A nanobody at the loops and strands of a Photobacterium ASCH domain

A tyrosine in a loop of the target, an ASCH domain-containing protein from Photobacterium, lay where all three CDRs of the starting nanobody met. Around it were an acidic patch, several basic side chains and exposed backbone groups. All structures described here were computed, and every outcome was a prediction drawn from them, with nothing measured.

Target sequence: MKAFSVVSPWGEKIASGQKTLEIRSWQPETLPMKNIALVQNEIRLTQKGQTDPNGAVVAIVDIVGCKPWIQSESRQAGCDESEFVAGYVAWELGNVRKLNQPVKAMAKRKFYSLSASEVKAVAACEMEASATPKVNNLNR

Starting nanobody: QVQLVESGGGLVQAGGSLRLSCAASGFDDDDDGIAWYRQAPGKEREWVAAIILDNSTIKYADSVKGRFTISRDNAKNTVYLQMNSLKPEDTAVYYCYVYSYGSYWGQGTQVTVSA

The two are predicted to dock like this:
Amino acid sequence: MKAFSVVSPWGEKIASGQKTLEIRSWQPETLPMKNIALVQNEIRLTQKGQTDPNGAVVAIVDIVGCKPWIQSESRQAGCDESEFVAGYVAWELGNVRKLNQPVKAMAKRKFYSLSASEVKAVAACEMEASATPKVNNLNR
Amino acid sequence: QVQLVESGGGLVQAGGSLRLSCAASGFDDDDDGIAWYRQAPGKEREWVAAIILDNSTIKYADSVKGRFTISRDNAKNTVYLQMNSLKPEDTAVYYCYVYSYGSYWGQGTQVTVSA
Repeated sequence: MKAFSVVSPWGEKIASGQKTLEIRSWQPETLPMKNIALVQNEIRLTQKGQTDPNGAVVAIVDIVGCKPWIQSESRQAGCDESEFVAGYVAWELGNVRKLNQPVKAMAKRKFYSLSASEVKAVAACEMEASATPKVNNLNR
Repeated sequence: QVQLVESGGGLVQAGGSLRLSCAASGFDDDDDGIAWYRQAPGKEREWVAAIILDNSTIKYADSVKGRFTISRDNAKNTVYLQMNSLKPEDTAVYYCYVYSYGSYWGQGTQVTVSA
């Protein structure tokens, strides 16, 4: 299971639907990306190889698009307009599935894979939170 | 830690040129963008220029297009702002800036353009 990290409180803002855009200087290689673990951590990871053991998976998300960051749309990203950088991109987040309770995970930079134990813990929690999704009922 | 140190500010006559430098450390250059902001006395900070992803994305504010050039030296982890055809309205403190889940600012360098 692939993951990416955001610093607290922005993971909770994504999980609640208050933040629908994720601002990055780089775009995903492929789109859409489905079933991505959103890890919220406590410190900014600014150097190659840096990790934060105090991370937690707070939601599972899809990345459905990528567009230029537009300064007037900064609020949707949880940013002030004064934080704007032209040429940065906004990842469009969708299908946000909040976990019933956070699952401890090591936060890393960019996209990474969760460990086998982390995947197992998320699958158990996600099964509880999404075992009967409305989409499956609608398809029948 | 992210550290940004600006240099190259000074006093120059209108029509003159200055080159600002931003020495940047504590982050991965290949995946981060570096921007210049400026703040004139009594005004809000405004975005000036940005360079992102090691080569291909360079952006300018309309007020500086054609006069300012941003460039990057990846070997030295340094970003430059070449400012030509300077005007009195370019007088400001110029800040190097990185967005990475929040704002990382340099201490600023004063640019003063006299008539």

Residues were numbered sequentially along each chain, without an antibody numbering scheme. The tyrosine was target Y88, contacted by binder G33, I52 and Y99. The acidic CDR1 faced target R109 and K110, CDR3 reached from target E83 to R44, and framework residues lay against the target's 82–87 stretch. Each trial made a swap in the incumbent, the best design up to that point.

Trial 1 was V98W, at a CDR3 valine with no steady contact to the target. The variant came out far behind in the prediction and could not be placed on the target with confidence. The contacts offered no explanation, although a much larger side chain might have disturbed the loop.

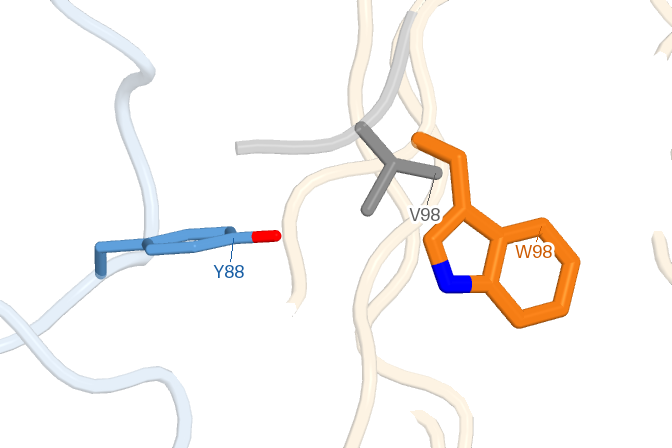
V98W near target Y88, with the old side chain in gray, the new one in orange and target residues in blue, as in all the close-ups. The close-ups each come from a single predicted structure, whose polar contacts are dashed; only those that persist from model to model count as bonds in the text.

Trial 2, G33N, replaced a CDR1 glycine whose backbone was hydrogen-bonded to target Y88. It ranked lower, and its binding mode was uncertain. Glycine takes little room and permits unusual backbone angles, either of which may have mattered so close to the tyrosine.

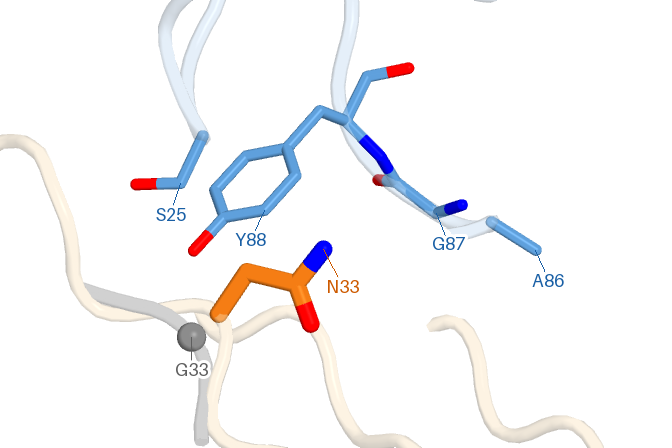
G33N with target S25, A86, G87 and Y88.

In trial 3 the swap was D28F. This CDR1 aspartate packed against target R109, formed a salt bridge with it, and shared a backbone-to-backbone hydrogen bond with target T46. Predicted affinity fell sharply, and no reliable complex emerged. Phenylalanine cannot pair with arginine's charge as a carboxylate does, which was a likely cause.

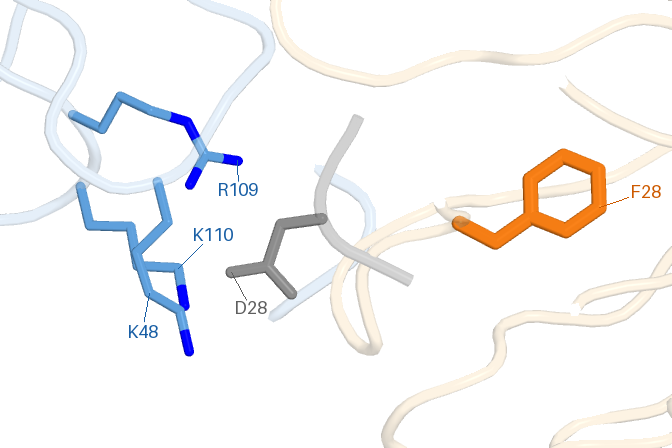
D28F, laid onto the earlier design's pose, with target K48, R109 and K110.

Trial 4 tested V98A, shrinking the valine that had no lasting target contact. The result was a large predicted loss, again without a dependable pose. Since both a larger and a smaller residue had fared badly in this background, the position perhaps influenced how CDR3 was held.

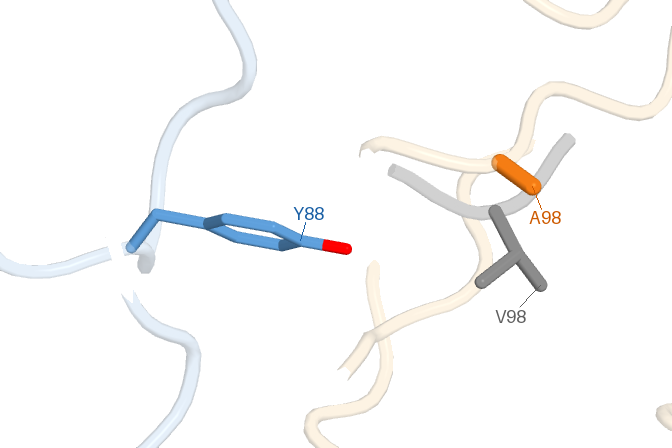
V98A near target Y88.

Trial 5 introduced D29F at a CDR1 aspartate that did not consistently touch the target. The variant came out ahead in the prediction and became the incumbent. The phenylalanine made no steady contact either, so the interface did not account for the gain. Removing a charge from a run of aspartates may have eased repulsion within the loop.

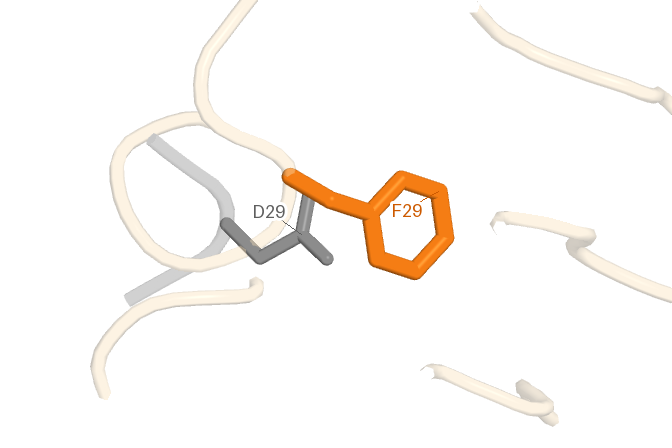
D29F, with no target residue close enough to be drawn.

Trial 6 was Y104H, at a CDR3 tyrosine that lay against target R44 and hydrogen-bonded to it. This design ranked far lower, with its position on the target unresolved. Histidine is shorter and has a smaller ring, so it probably could not provide the same combination of reach and surface for the arginine.

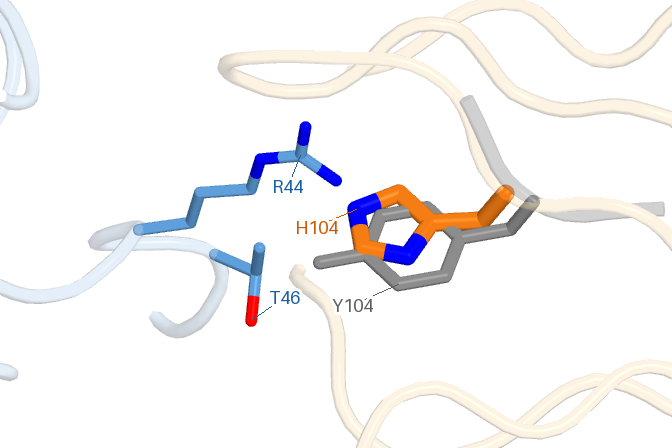
Y104H with target R44 and T46.

The same exchange was made elsewhere in CDR3 in trial 7, Y97H. The tyrosine rested on target E83 and V85 and formed a hydrogen bond to the E83 backbone. Predicted affinity dropped steeply, and the model gave no trustworthy arrangement of the chains. The long phenol side chain seemed suited to covering the valine while reaching the backbone.

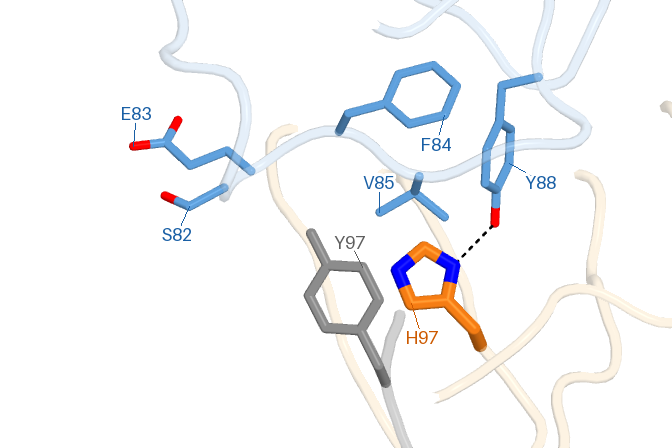
Y97H with target S82, E83, F84, V85 and Y88.

Trial 8, G33Y, put an aromatic ring on the glycine whose backbone bonded to target Y88. It fell far behind in the prediction and yielded no convincing pose. Together with the asparagine result, this suggested little room for a side chain there.

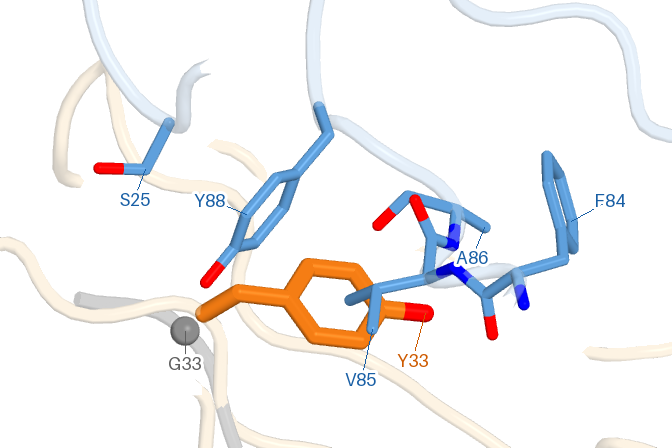
G33Y, laid onto the earlier design's pose, with target S25, F84, V85, A86 and Y88.

In trial 9, G102K replaced a CDR3 glycine that only grazed target R44. A large predicted loss followed, and the docking was uncertain. Lysine would have brought a positive charge near the arginine and restricted the loop's backbone, but the two effects could not be separated.

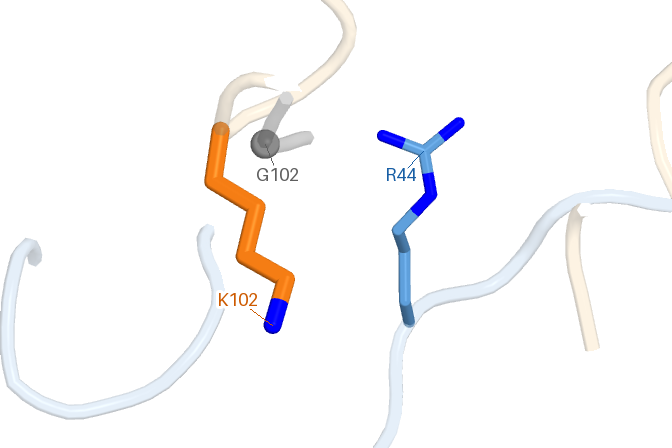
G102K with target R44.

Trial 10 repeated V98W, now in the design carrying D29F, where the valine still lacked a steady target contact. This time predicted affinity rose, and the design became the incumbent. The tryptophan merely brushed target R44 and T46, but contacts shifted around it. Binder D28 gained packing on target Q47 and a hydrogen bond to the K48 backbone, and binder S100 bonded to target R44. Binder V2 left target T46, while the backbone bonds from binder D31 to target S25 and from binder Y101 to target R44 disappeared.

The gain therefore seemed to come from a resettling of the loops. Only D29F distinguished this variant from that of trial 1, so the predicted value of the tryptophan depended on its background.

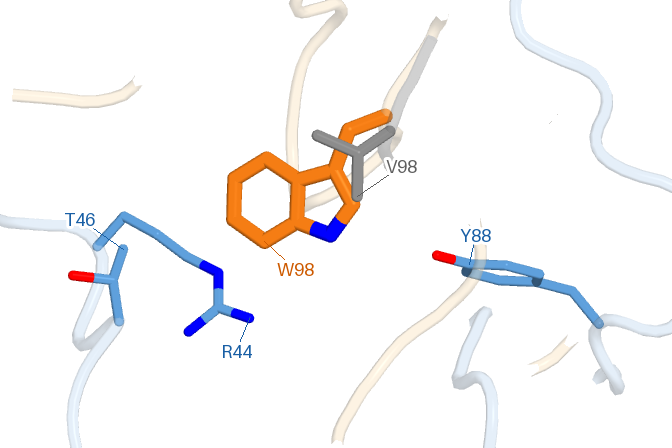
V98W with target R44, T46 and Y88.

Trial 11 was Y101Q. This CDR3 tyrosine packed against target V6, V7, W10, E22 and R24, with hydrogen bonds to E22 and R24. The variant ranked higher and took over as the incumbent. Glutamine kept the packing on target V6, bonded to the V7 backbone, and restored the bond from its own backbone to target R44. Elsewhere, binder W47 lost contact with target F84, and binder I52 with target S25. A slimmer, flexible amide may have fitted this partly polar site with less strain, even though it touched less of the target.

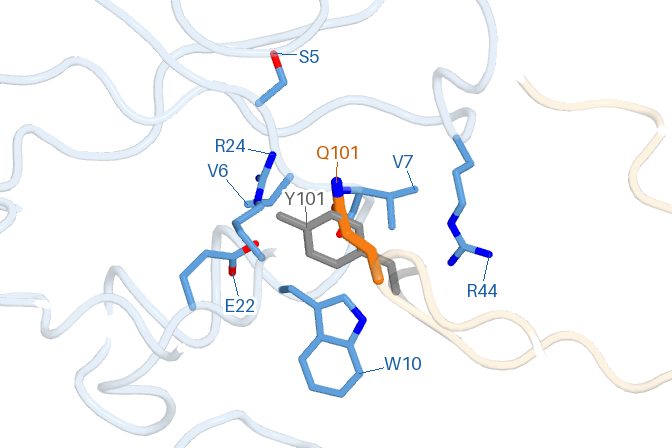
Y101Q with target S5, V6, V7, W10, E22, R24 and R44.

Trial 12, Y99R, changed a CDR3 tyrosine that sat among target I23, W69, C79, E83 and Y88 and bonded through its backbone to Y88. It came out behind in the prediction. Arginine kept the backbone bond and most of the packing, exchanging target C79 for V85, and formed no salt bridge with E83. Binder D32 gained a hydrogen bond to target S25 and binder W47 regained target F84, while binder G26 lost its bond to target T46. The largely hydrophobic pocket probably suited a ring better than a charged group.

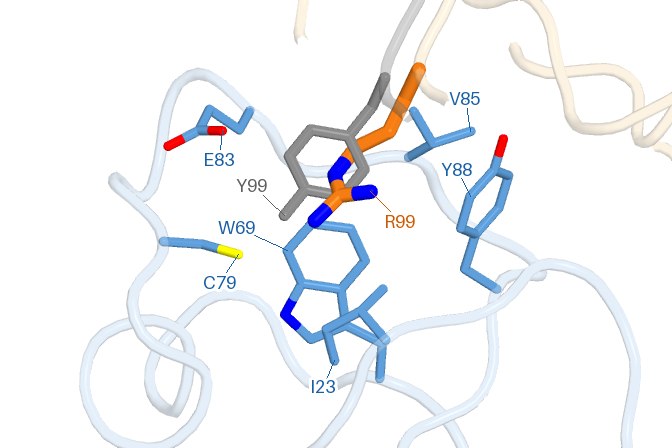
Y99R with target I23, W69, C79, E83, V85 and Y88.

Trial 13 returned to G33N in the current incumbent, where the glycine backbone still bonded to target Y88. The predicted loss was large. Asparagine packed on target S25 and Y88 and hydrogen-bonded to S25, but the backbone bond to Y88 was gone. Binder V2 touched target T46 again, and binder D31 lost a salt bridge to target R109. Making room for the side chain apparently displaced CDR1, at a cost the new contacts did not repay.

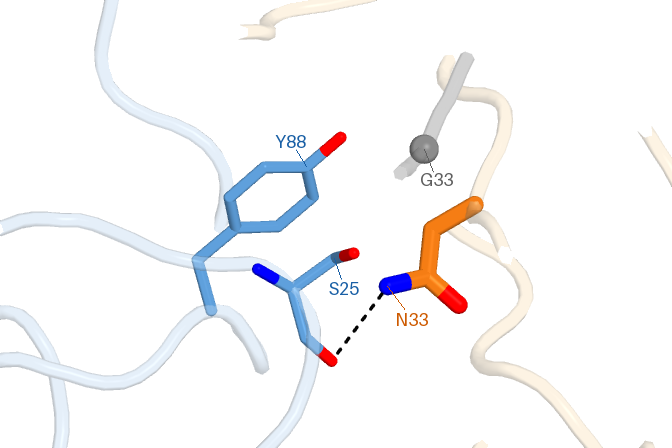
G33N with target S25 and Y88.

Trial 14 made the swap S103F at a CDR3 serine hydrogen-bonded to target E83. The design ranked much lower, and no well-defined complex was predicted. Phenylalanine removed the hydroxyl donor and put nonpolar bulk beside a carboxylate, and both changes could have contributed.

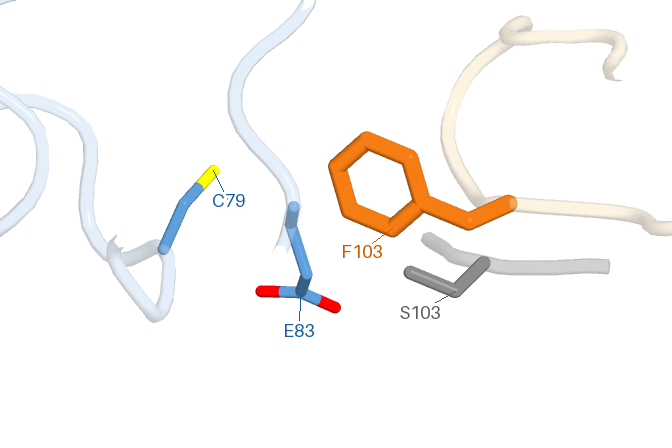
S103F with target C79 and E83.

In trial 15, D32Y replaced a CDR1 aspartate whose backbone bonded to target S25. Predicted affinity fell a long way. The tyrosine formed a hydrogen bond to target R109, but the bond to S25 was lost. Accommodating the ring may have pulled the backbone out of place.

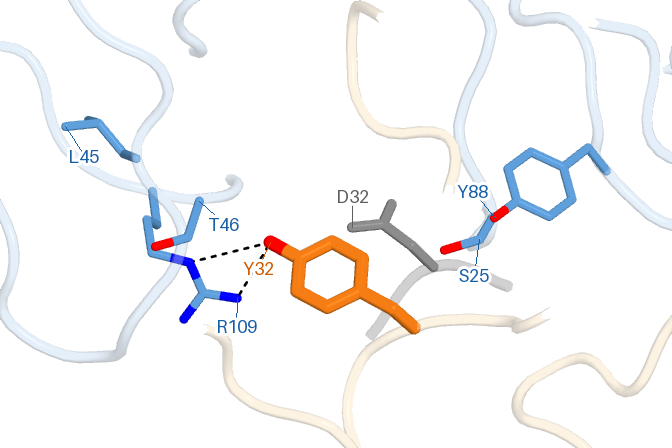
D32Y with target S25, L45, T46, Y88 and R109.

Trial 16 tried D32N at the same aspartate, with its backbone bond to target S25. The ranking was essentially unchanged, and the incumbent stayed. Asparagine made only a glancing contact with target S25, which binder I52 now packed against again. Neither the charge nor the backbone bond thus appeared essential, leaving bulk as the likelier problem with tyrosine.

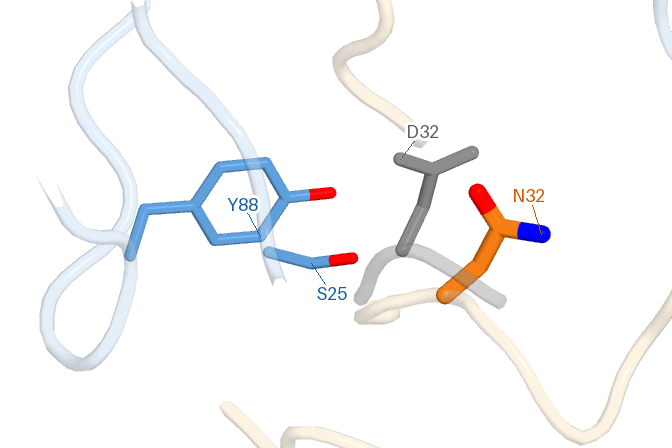
D32N with target S25 and Y88.

Trial 17 was Y99F, removing the hydroxyl from the tyrosine that packed on target I23, W69, C79, E83 and Y88. It came out about level in the prediction and was not carried forward. Phenylalanine retained all that packing and the backbone bond to target Y88, although binder D31 lost its salt bridge to target K110. Set beside the arginine result, this implied that the ring mattered and the hydroxyl added little.

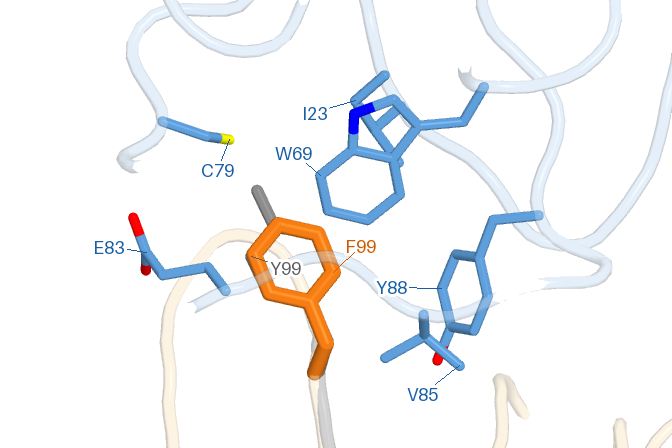
Y99F with target I23, W69, C79, E83, V85 and Y88.

Trial 18, F27K, replaced a CDR1 phenylalanine that rested on target T46. Predicted affinity held roughly steady, so the incumbent was kept. Lysine only skimmed target T46 and Q47. Binder D30 gained a salt bridge to target R109 and binder I52 regained target S25, while binder D31 lost its bridge to target K110. The ring's contact seemed dispensable, and the aspartates appeared able to trade roles.

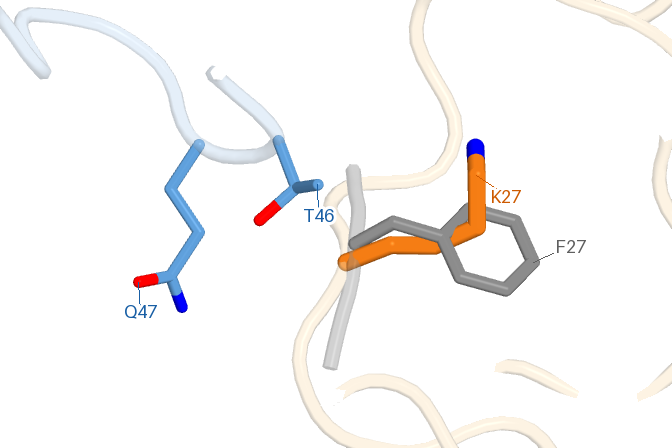
F27K with target T46 and Q47.

The best design overall was that of trial 11, D29F+V98W+Y101Q. It ranked far higher than the starting nanobody, and its interface was predicted with confidence.

Final nanobody: QVQLVESGGGLVQAGGSLRLSCAASGFDFDDDGIAWYRQAPGKEREWVAAIILDNSTIKYADSVKGRFTISRDNAKNTVYLQMNSLKPEDTAVYYCYWYSQGSYWGQGTQVTVSA

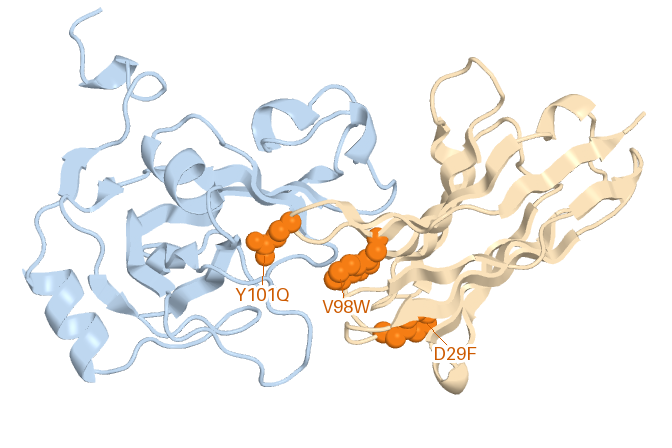
The whole final complex, with the target in pale blue, the binder in pale orange and the side chains that differ from the start as orange spheres.

Against this target, the predictions favored a closely fitted CDR3. They preferred an aromatic ring, tyrosine or phenylalanine, at binder position 99 in the pocket lined by target I23, W69, C79 and Y88. They also favored binder Y97 against target E83 and V85, a small hydrogen-bond donor at binder 103 for target E83, and binder Y104 beside target R44. Glutamine was preferred to tyrosine at binder 101, next to the target V7 backbone.

In CDR1, the predictions favored aspartate at binder 28 for target R109, glycine at 33 against target Y88, and a compact residue at 32, while position 27 accepted lysine. Phenylalanine at 29 helped without a steady contact, and tryptophan at 98 helped only once it was present. Binder A35, Y37, W47, I52 and K59 covered the target's 82–88 stretch but were never varied. The changes to avoid, by these predictions, were a side chain at binder 33, bulky rings at 28, 32 or 103, histidine at 97 or 104, alanine at 98, and positive charge at 99 or 102.